The starting design is a 122-residue nanobody that sits against a mostly helical face of a GntR family transcriptional regulator from Deinococci.

Target sequence: MISKGPALRDQVYSHIRDRIVSGTLEPGRVIVEVELAAELNVSRTPVSNALVMLKERGLLEDDGGKLKVPILKLEDVINLYWCRMAHDGLASRLAAERIGAKDLKQLETYLRAWETPEREDDLSALWVSDLNFHHLIYRVAGNRHLLRFSELTTELVSVYRRNTIRRMTDPTSGTNRSRNDVRAEHEAIYEAIASRNPDAAEEAARFHIRMVIQHLEQADLVIQPEQVGL

Starting binder: QVQLVESGGGLVQAGGSLRLSCAASGRTFSDYVMGWFRQAPGKERDIVAAISSSGRITYYADSVKGRFTISRDNAKNTVYLQMNSLKPEDTAVYYCNAPLRGYYGGKVENSWGQGTQVTVSS

Modelled complex:
Amino acid sequence: MISKGPALRDQVYSHIRDRIVSGTLEPGRVIVEVELAAELNVSRTPVSNALVMLKERGLLEDDGGKLKVPILKLEDVINLYWCRMAHDGLASRLAAERIGAKDLKQLETYLRAWETPEREDDLSALWVSDLNFHHLIYRVAGNRHLLRFSELTTELVSVYRRNTIRRMTDPTSGTNRSRNDVRAEHEAIYEAIASRNPDAAEEAARFHIRMVIQHLEQADLVIQPEQVGL
Amino acid sequence: QVQLVESGGGLVQAGGSLRLSCAASGRTFSDYVMGWFRQAPGKERDIVAAISSSGRITYYADSVKGRFTISRDNAKNTVYLQMNSLKPEDTAVYYCNAPLRGYYGGKVENSWGQGTQVTVSS
């Protein structure tokens, strides 16, 4: 007999996932099933099932018999970005073939966030606009498997950025790479897609991600290993 | 395996010009982003410029914008750095880089040449 647990499990899953990705559940935090069930005022079964799902996605890890919010190392994030380089490349190629006028205008709108006069307290808005820019490209690419991979890698990268990030929140810091340089990279992707040039779109997306990887490698040379989450 | 050989360095007076070359052998590198880096004594290796696989897209560090130009000739497996209006602070060993990703292990492997010394006298 199948119980009604799946709907409640999915609610518990989404609640915990959002807390992990937002950093409300801190990296390294031990997750205790009984405490979480009590906090959420639910039985243990939907919680246990949600925790299994989170572990399967890599948003929790089993460390010595305890479930913990992962502490991703810089090497893990760089490897995730290498995966993104291939995926972003293909997504941008497909988007250049498939994008409609409405979505192209929306892509331009996300691009224009980089033109906002510089304010240091706007870094969160810039990150959101960056995520929306890339996500729209994946959605337009129309490959559901590619979109699913990008969502997982985005979740994992978000956990890392929360883990380590006060010294690395500006995507341009530590490399002499300015907001104008990052904007030019995004603009090259946009222009290739707008021109219906799949080869150029793939090249521009791969170049952008390669520069993100370079930034992360340069930032590692500045940040000492004993600092949190590195 | 890709082998990288930098050349074209030397001693030059401030305001002068040099052209660096990076010849790659082994595999075709036309699918890779290529970059120029420099390292002054006692300092970290810093990116100077990067160029996309076809050459359509370039990046320059702020300290060299307007003075340096990166280019590539994929038929020759060669990347160039034209350095104009040189300053004493441009003195460094210059390296090109074609980071190659191994298909078997997923490891990131950076391939560094021996570098070429650029010295700019005042």

All structures and binding effects here are computed, not measured. Numbering is sequential along each chain and follows no antibody scheme.

The binder's CDR2 surrounds target Glu203 with hydrogen bonds from Ser52, Ser53 and Ser54 and a salt bridge from Arg56. Binder Val33, Ala50, Ile57 and Tyr59 gather around target Phe207. In the framework, Phe37 and Ile47 lean on target Gln214, and Lys65 pairs with target Asp181.

The first step makes Val108Gly and Asn110Thr in CDR3, where Val108 rests on target Trp82 and Asn110 grazes target Glu217. The pair is predicted to disfavor binding, and the starting design stays. No reliable pose emerges, perhaps because glycine removes a nonpolar contact and loosens the loop.

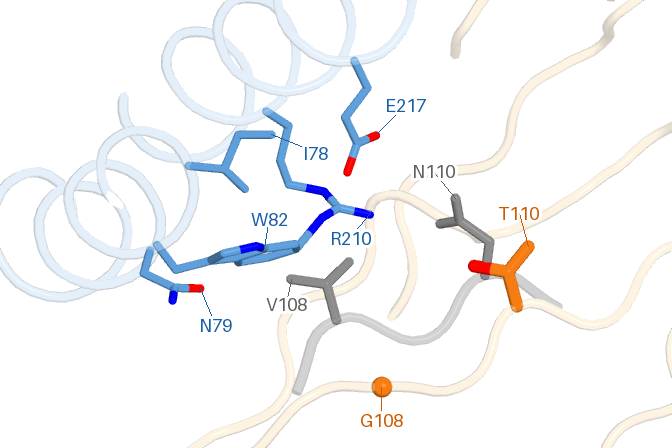
Val108Gly and Asn110Thr near target Trp82 and Glu217, with old side chains gray, new ones orange and target residues blue. Each close-up shows one of several predicted models, with close polar atoms joined by dashes; the text goes by what most predictions agree on, which may be fewer bonds.

Next come Pro99Leu and Val108Glu, at residues touching target Arg210 and Trp82, respectively. With both made, binding would probably be compromised, so neither is kept. The variant's placement is uncertain. Both steps so far remove Val108, which may matter, though neither isolates it.

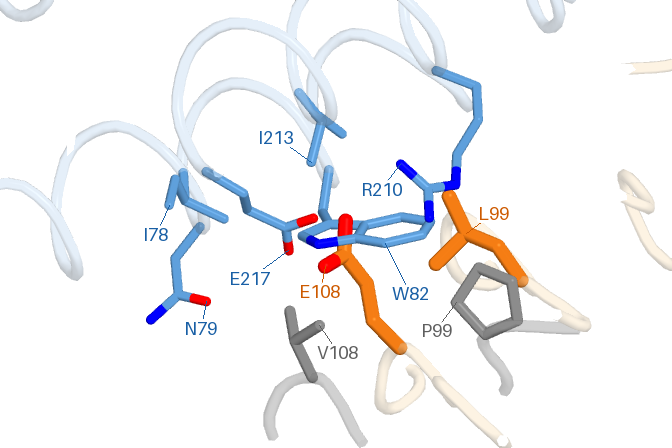
Pro99Leu and Val108Glu, overlaid on the earlier pose, near target Trp82 and Arg210.

Ser53Asp and Tyr103Lys follow. Ser53 bonds to target Glu203 through its backbone, while Tyr103 has no lasting contact. After these replacements, the binder is predicted to bind tighter and becomes the running best. Asp53 keeps the backbone bond and forms a salt bridge with target Arg206, which Lys103 also touches, and binder Tyr104 reaches target Ala86. These gains plausibly outweigh repulsion between Asp53 and target Glu203.

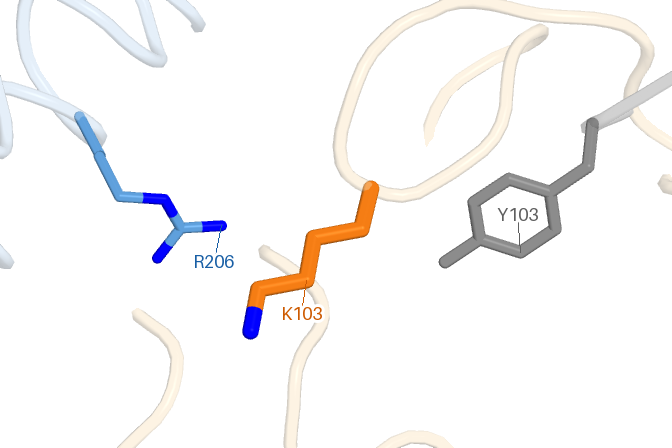
Tyr103Lys beside target Arg206, with the old binder overlaid on the new pose.

The next step pairs Ile57Tyr with Pro99Leu. Ile57 lies against target Ala204 and Phe207, and Pro99 now meets target Trp82 and Arg210. For this binder, the pair greatly helps predicted binding and is carried forward. Tyr57 keeps the isoleucine's contacts, adds target Ala188 and Glu203, and hydrogen-bonds to the backbone of target Ala200. Leu99 touches target Arg210 and Gln214 and makes a backbone hydrogen bond to the arginine. Binder Leu100 settles on target Trp82, while the recent Asp53 salt bridge and Tyr104 contact disappear. Fuller packing and the new hydrogen bonds probably share the credit.

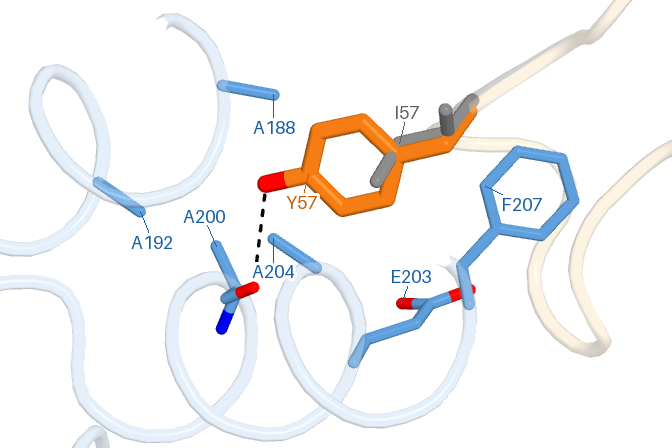
Ile57Tyr among target Ala188, Ala200, Glu203, Ala204 and Phe207.

Tyr57Phe removes the hydroxyl from the ring bonded to target Ala200, and Arg101Phe alters a residue with no steady partner. The variant is modelled as a worse binder than the running best and is dropped. Phe57 keeps the packing but loses the hydrogen bond, and Phe101 takes over from binder Leu100 on target Trp82. The missing hydroxyl is a likely cause, though the CDR3 exchange may contribute.

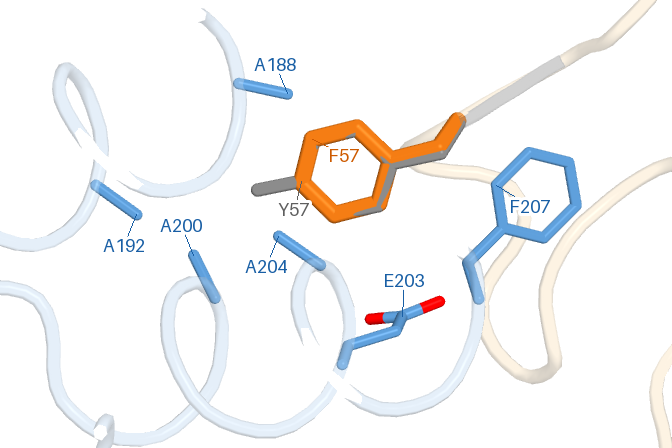
Tyr57Phe near target Ala200, Ala204 and Phe207.

Tyr57Lys and Leu100Lys replace the ring beside target Phe207 and the leucine on target Trp82. In this variant, the binder's computed hold is far weaker, and the running best stands. No dependable pose is found. Charged side chains presumably suit these largely nonpolar spots poorly.

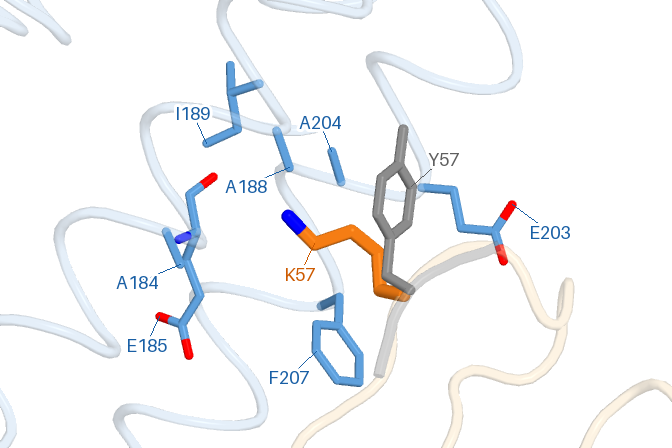
Tyr57Lys, overlaid on the earlier pose, near target Ala188, Ala204 and Phe207.

Arg56Ala and Tyr57Trp change neighbors that both touch target Ala200 and Glu203. Together they are predicted to strongly disfavor binding and are discarded. The pose is unresolved, but alanine cannot keep the salt bridge to Glu203, and tryptophan may be too bulky for the tyrosine's niche.

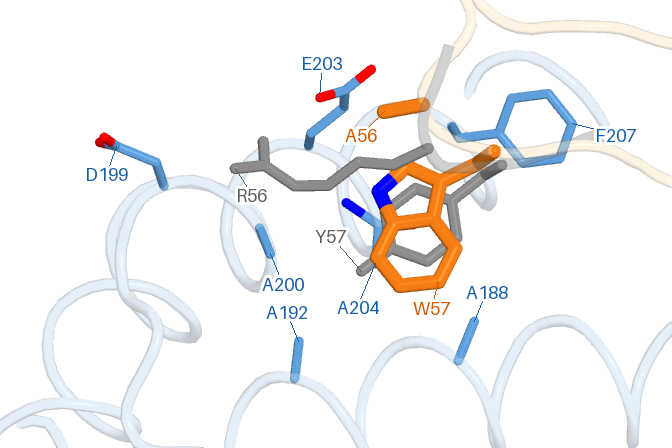
Arg56Ala and Tyr57Trp near target Ala200, Glu203 and Phe207.

Ser52Arg comes with Gly55Ala. Ser52 hydrogen-bonds to target Glu203 and touches target Phe207, while Gly55 only brushes Glu203. With these replacements, binding is expected to be badly compromised, so both are left behind. The binder has no clear placement, possibly because arginine cannot fit where serine tucks in.

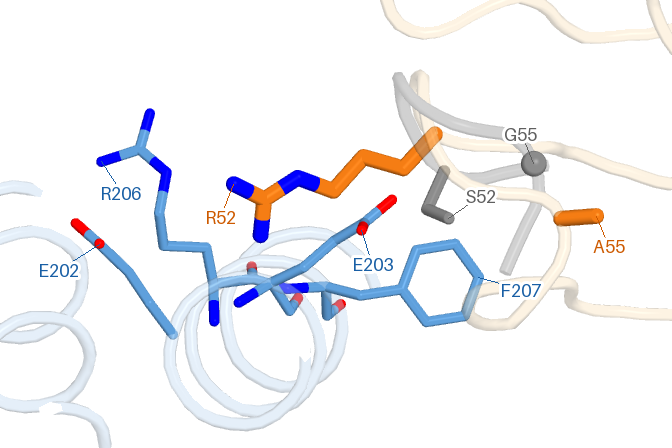
Ser52Arg and Gly55Ala, overlaid on the earlier pose, near target Glu203 and Phe207.

The following step makes Val33Pro and Leu100Asp. Val33, in CDR1, contacts target Phe207 and Arg210, and Leu100 rests on target Trp82. After the change, the binder is predicted to bind tighter and becomes the running best. Pro33 keeps only Phe207, and Asp100 hardly reaches Trp82, so the contacts do not explain the gain.

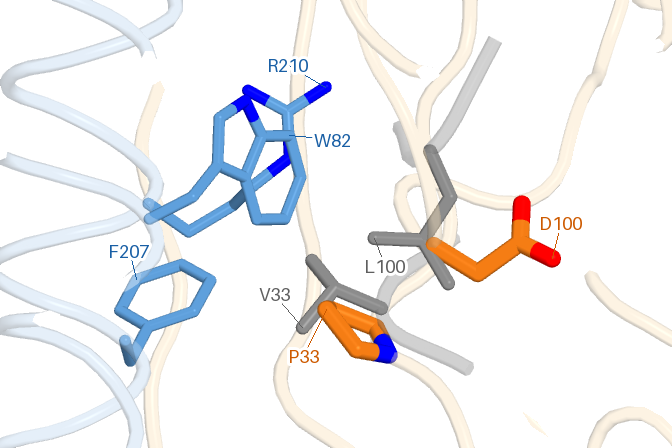
Val33Pro and Leu100Asp with target Trp82, Phe207 and Arg210.

Tyr57Thr and Leu99Gly shorten residues hydrogen-bonded to target Ala200 and Arg210, respectively. For this binder, the pair severely hinders predicted binding and is not kept. No trustworthy pose results. Threonine probably cannot span the tyrosine's site, and glycine has no side chain to lay against the arginine.

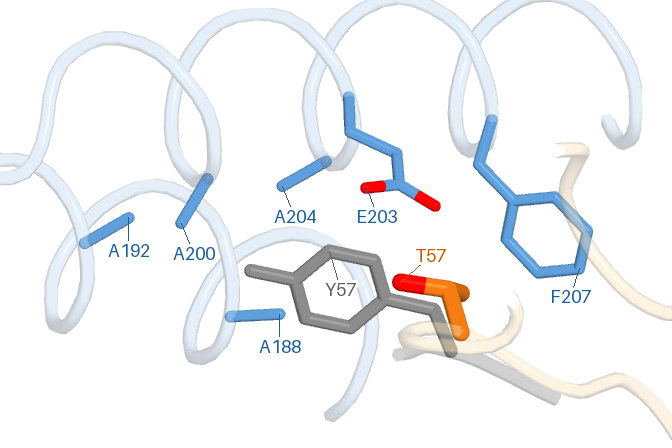
Tyr57Thr, overlaid on the earlier pose, near target Ala188, Ala200 and Phe207.

Tyr59Gly and Leu99Val come next. Tyr59 covers target Asp181, Phe207 and Met211, and Leu99 holds target Arg210. The variant is modelled as a far worse binder than the running best and is set aside. The pose shifts: Gly59 scarcely meets Phe207, Val99 touches target Trp82 and Arg210 without the backbone bond, and binder Ile47 loses a backbone bond to target Gln218. New CDR1 contacts with target Trp82, Arg206 and Arg210 apparently cannot offset the lost ring and bonds.

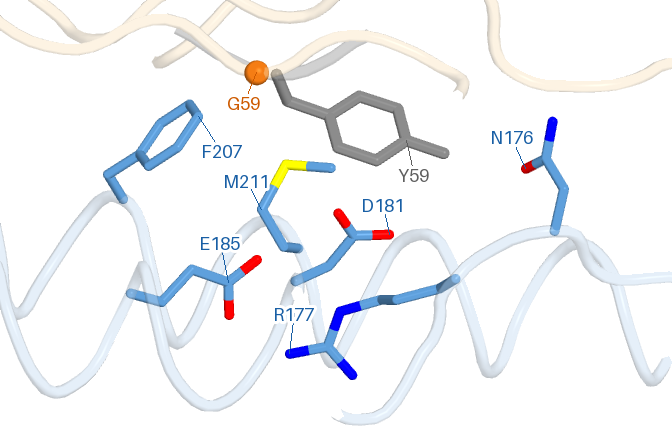
Tyr59Gly near target Asp181, Phe207 and Met211.

Ser52Leu and Tyr59Leu replace the serine bonded to target Glu203 and the ring on target Phe207 and Met211. In this variant, the predicted hold is much weaker, and the running best remains. With no settled pose to inspect, a lost hydrogen bond, crowding at position 52 and lost aromatic packing are all plausible causes.

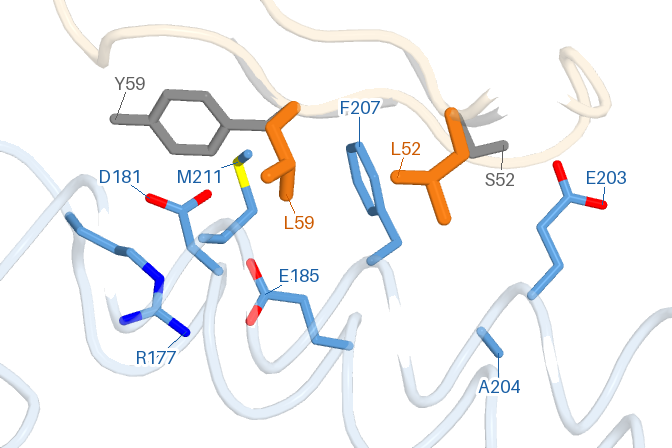
Ser52Leu and Tyr59Leu, overlaid on the earlier pose, near target Glu203, Phe207 and Met211.

Asp53Gly is paired with Lys103Arg. Asp53 bonds through its backbone to target Glu203, while Lys103 by now has a backbone bond to target Glu217 and a salt bridge to target Asp220. The replacements are computed to strongly disfavor binding and are dropped. The pose is uncertain. Glycine may slacken CDR2, and arginine, despite its matching charge, may fit differently.

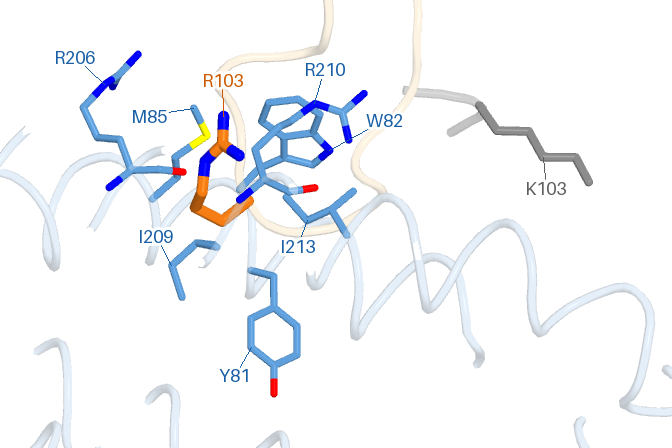
Lys103Arg, overlaid on the earlier pose, near target Trp82, Arg206 and Arg210.

Another step makes Ala50Pro and Tyr104His. Ala50 touches target Phe207 and Met211, and Tyr104 lies on target Glu75 and Ile78 while hydrogen-bonding to target Asp220. With both made, binding is expected to be heavily compromised, so neither stays. Pro50 keeps its partners, but His104 retains only Glu75. Binder Ile47 loses its bond to target Gln218, although binder Tyr59 gains target Glu185. Histidine's shorter reach may be responsible, or proline may strain the backbone.

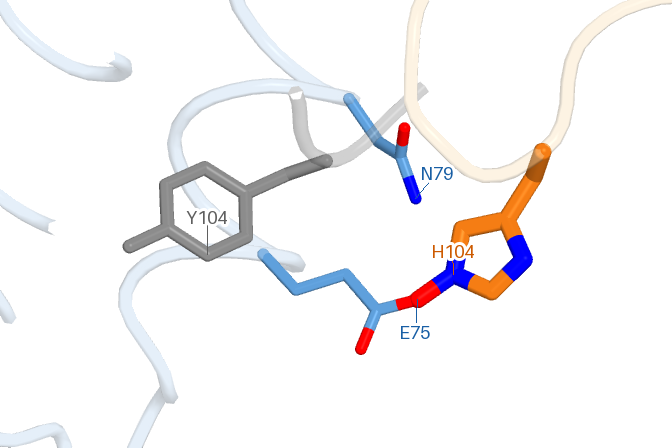
Tyr104His near target Glu75 and Asn79, with the old binder overlaid on the new pose.

Tyr57Thr and Asp100Leu change the ring bonded to target Ala200 and the aspartate skimming target Trp82. After these replacements, the binder is predicted to bind far more loosely, and the running best is retained. No firm pose appears. Since earlier designs tolerate Leu100, suspicion falls mainly on losing Tyr57.

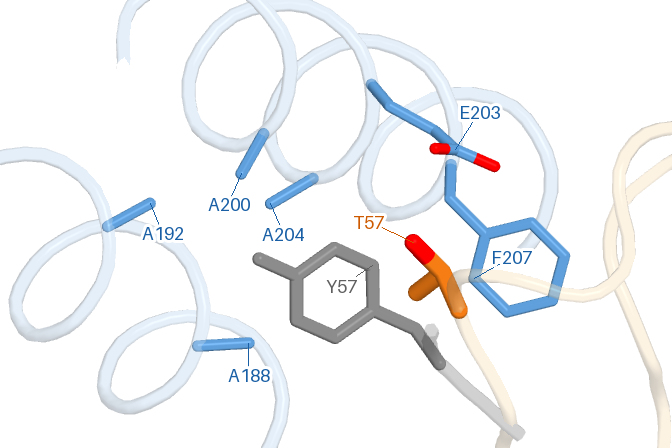
Tyr57Thr among target Ala188, Ala200, Ala204 and Phe207.

The best design overall carries Val33Pro, Ser53Asp, Ile57Tyr, Pro99Leu, Leu100Asp and Tyr103Lys. It is predicted to bind far better than the start, through a confidently modelled interface.

Final binder: QVQLVESGGGLVQAGGSLRLSCAASGRTFSDYPMGWFRQAPGKERDIVAAISDSGRYTYYADSVKGRFTISRDNAKNTVYLQMNSLKPEDTAVYYCNALDRGKYGGKVENSWGQGTQVTVSS

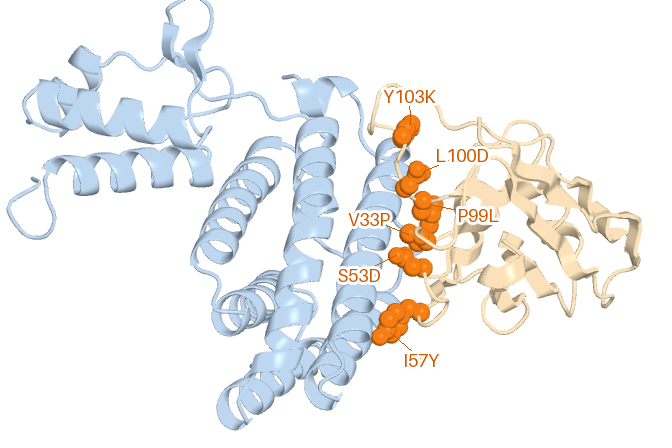
The final complex, with the target pale blue, the binder pale orange and side chains that differ from the start as orange spheres.

The predictions favor a binder centered on target Glu203 and Phe207, though paired replacements leave each position's share an inference. Binder position 57 prefers tyrosine, whose ring fills an alanine-lined patch while its hydroxyl reaches the target backbone. Around it, the favored arrangement has small polar Ser52 and Ser54, Asp53, positive Arg56, aromatic Tyr59, and compact Ala50 and Pro33. In CDR3, it has Leu99 against target Arg210, with positive Lys103 and the Tyr104 hydroxyl engaging target Asp220. The predictions argue against phenylalanine, lysine, tryptophan or threonine at binder position 57, bulk at 52, smaller side chains at 59, 99 or 104, and new glycines at contact positions.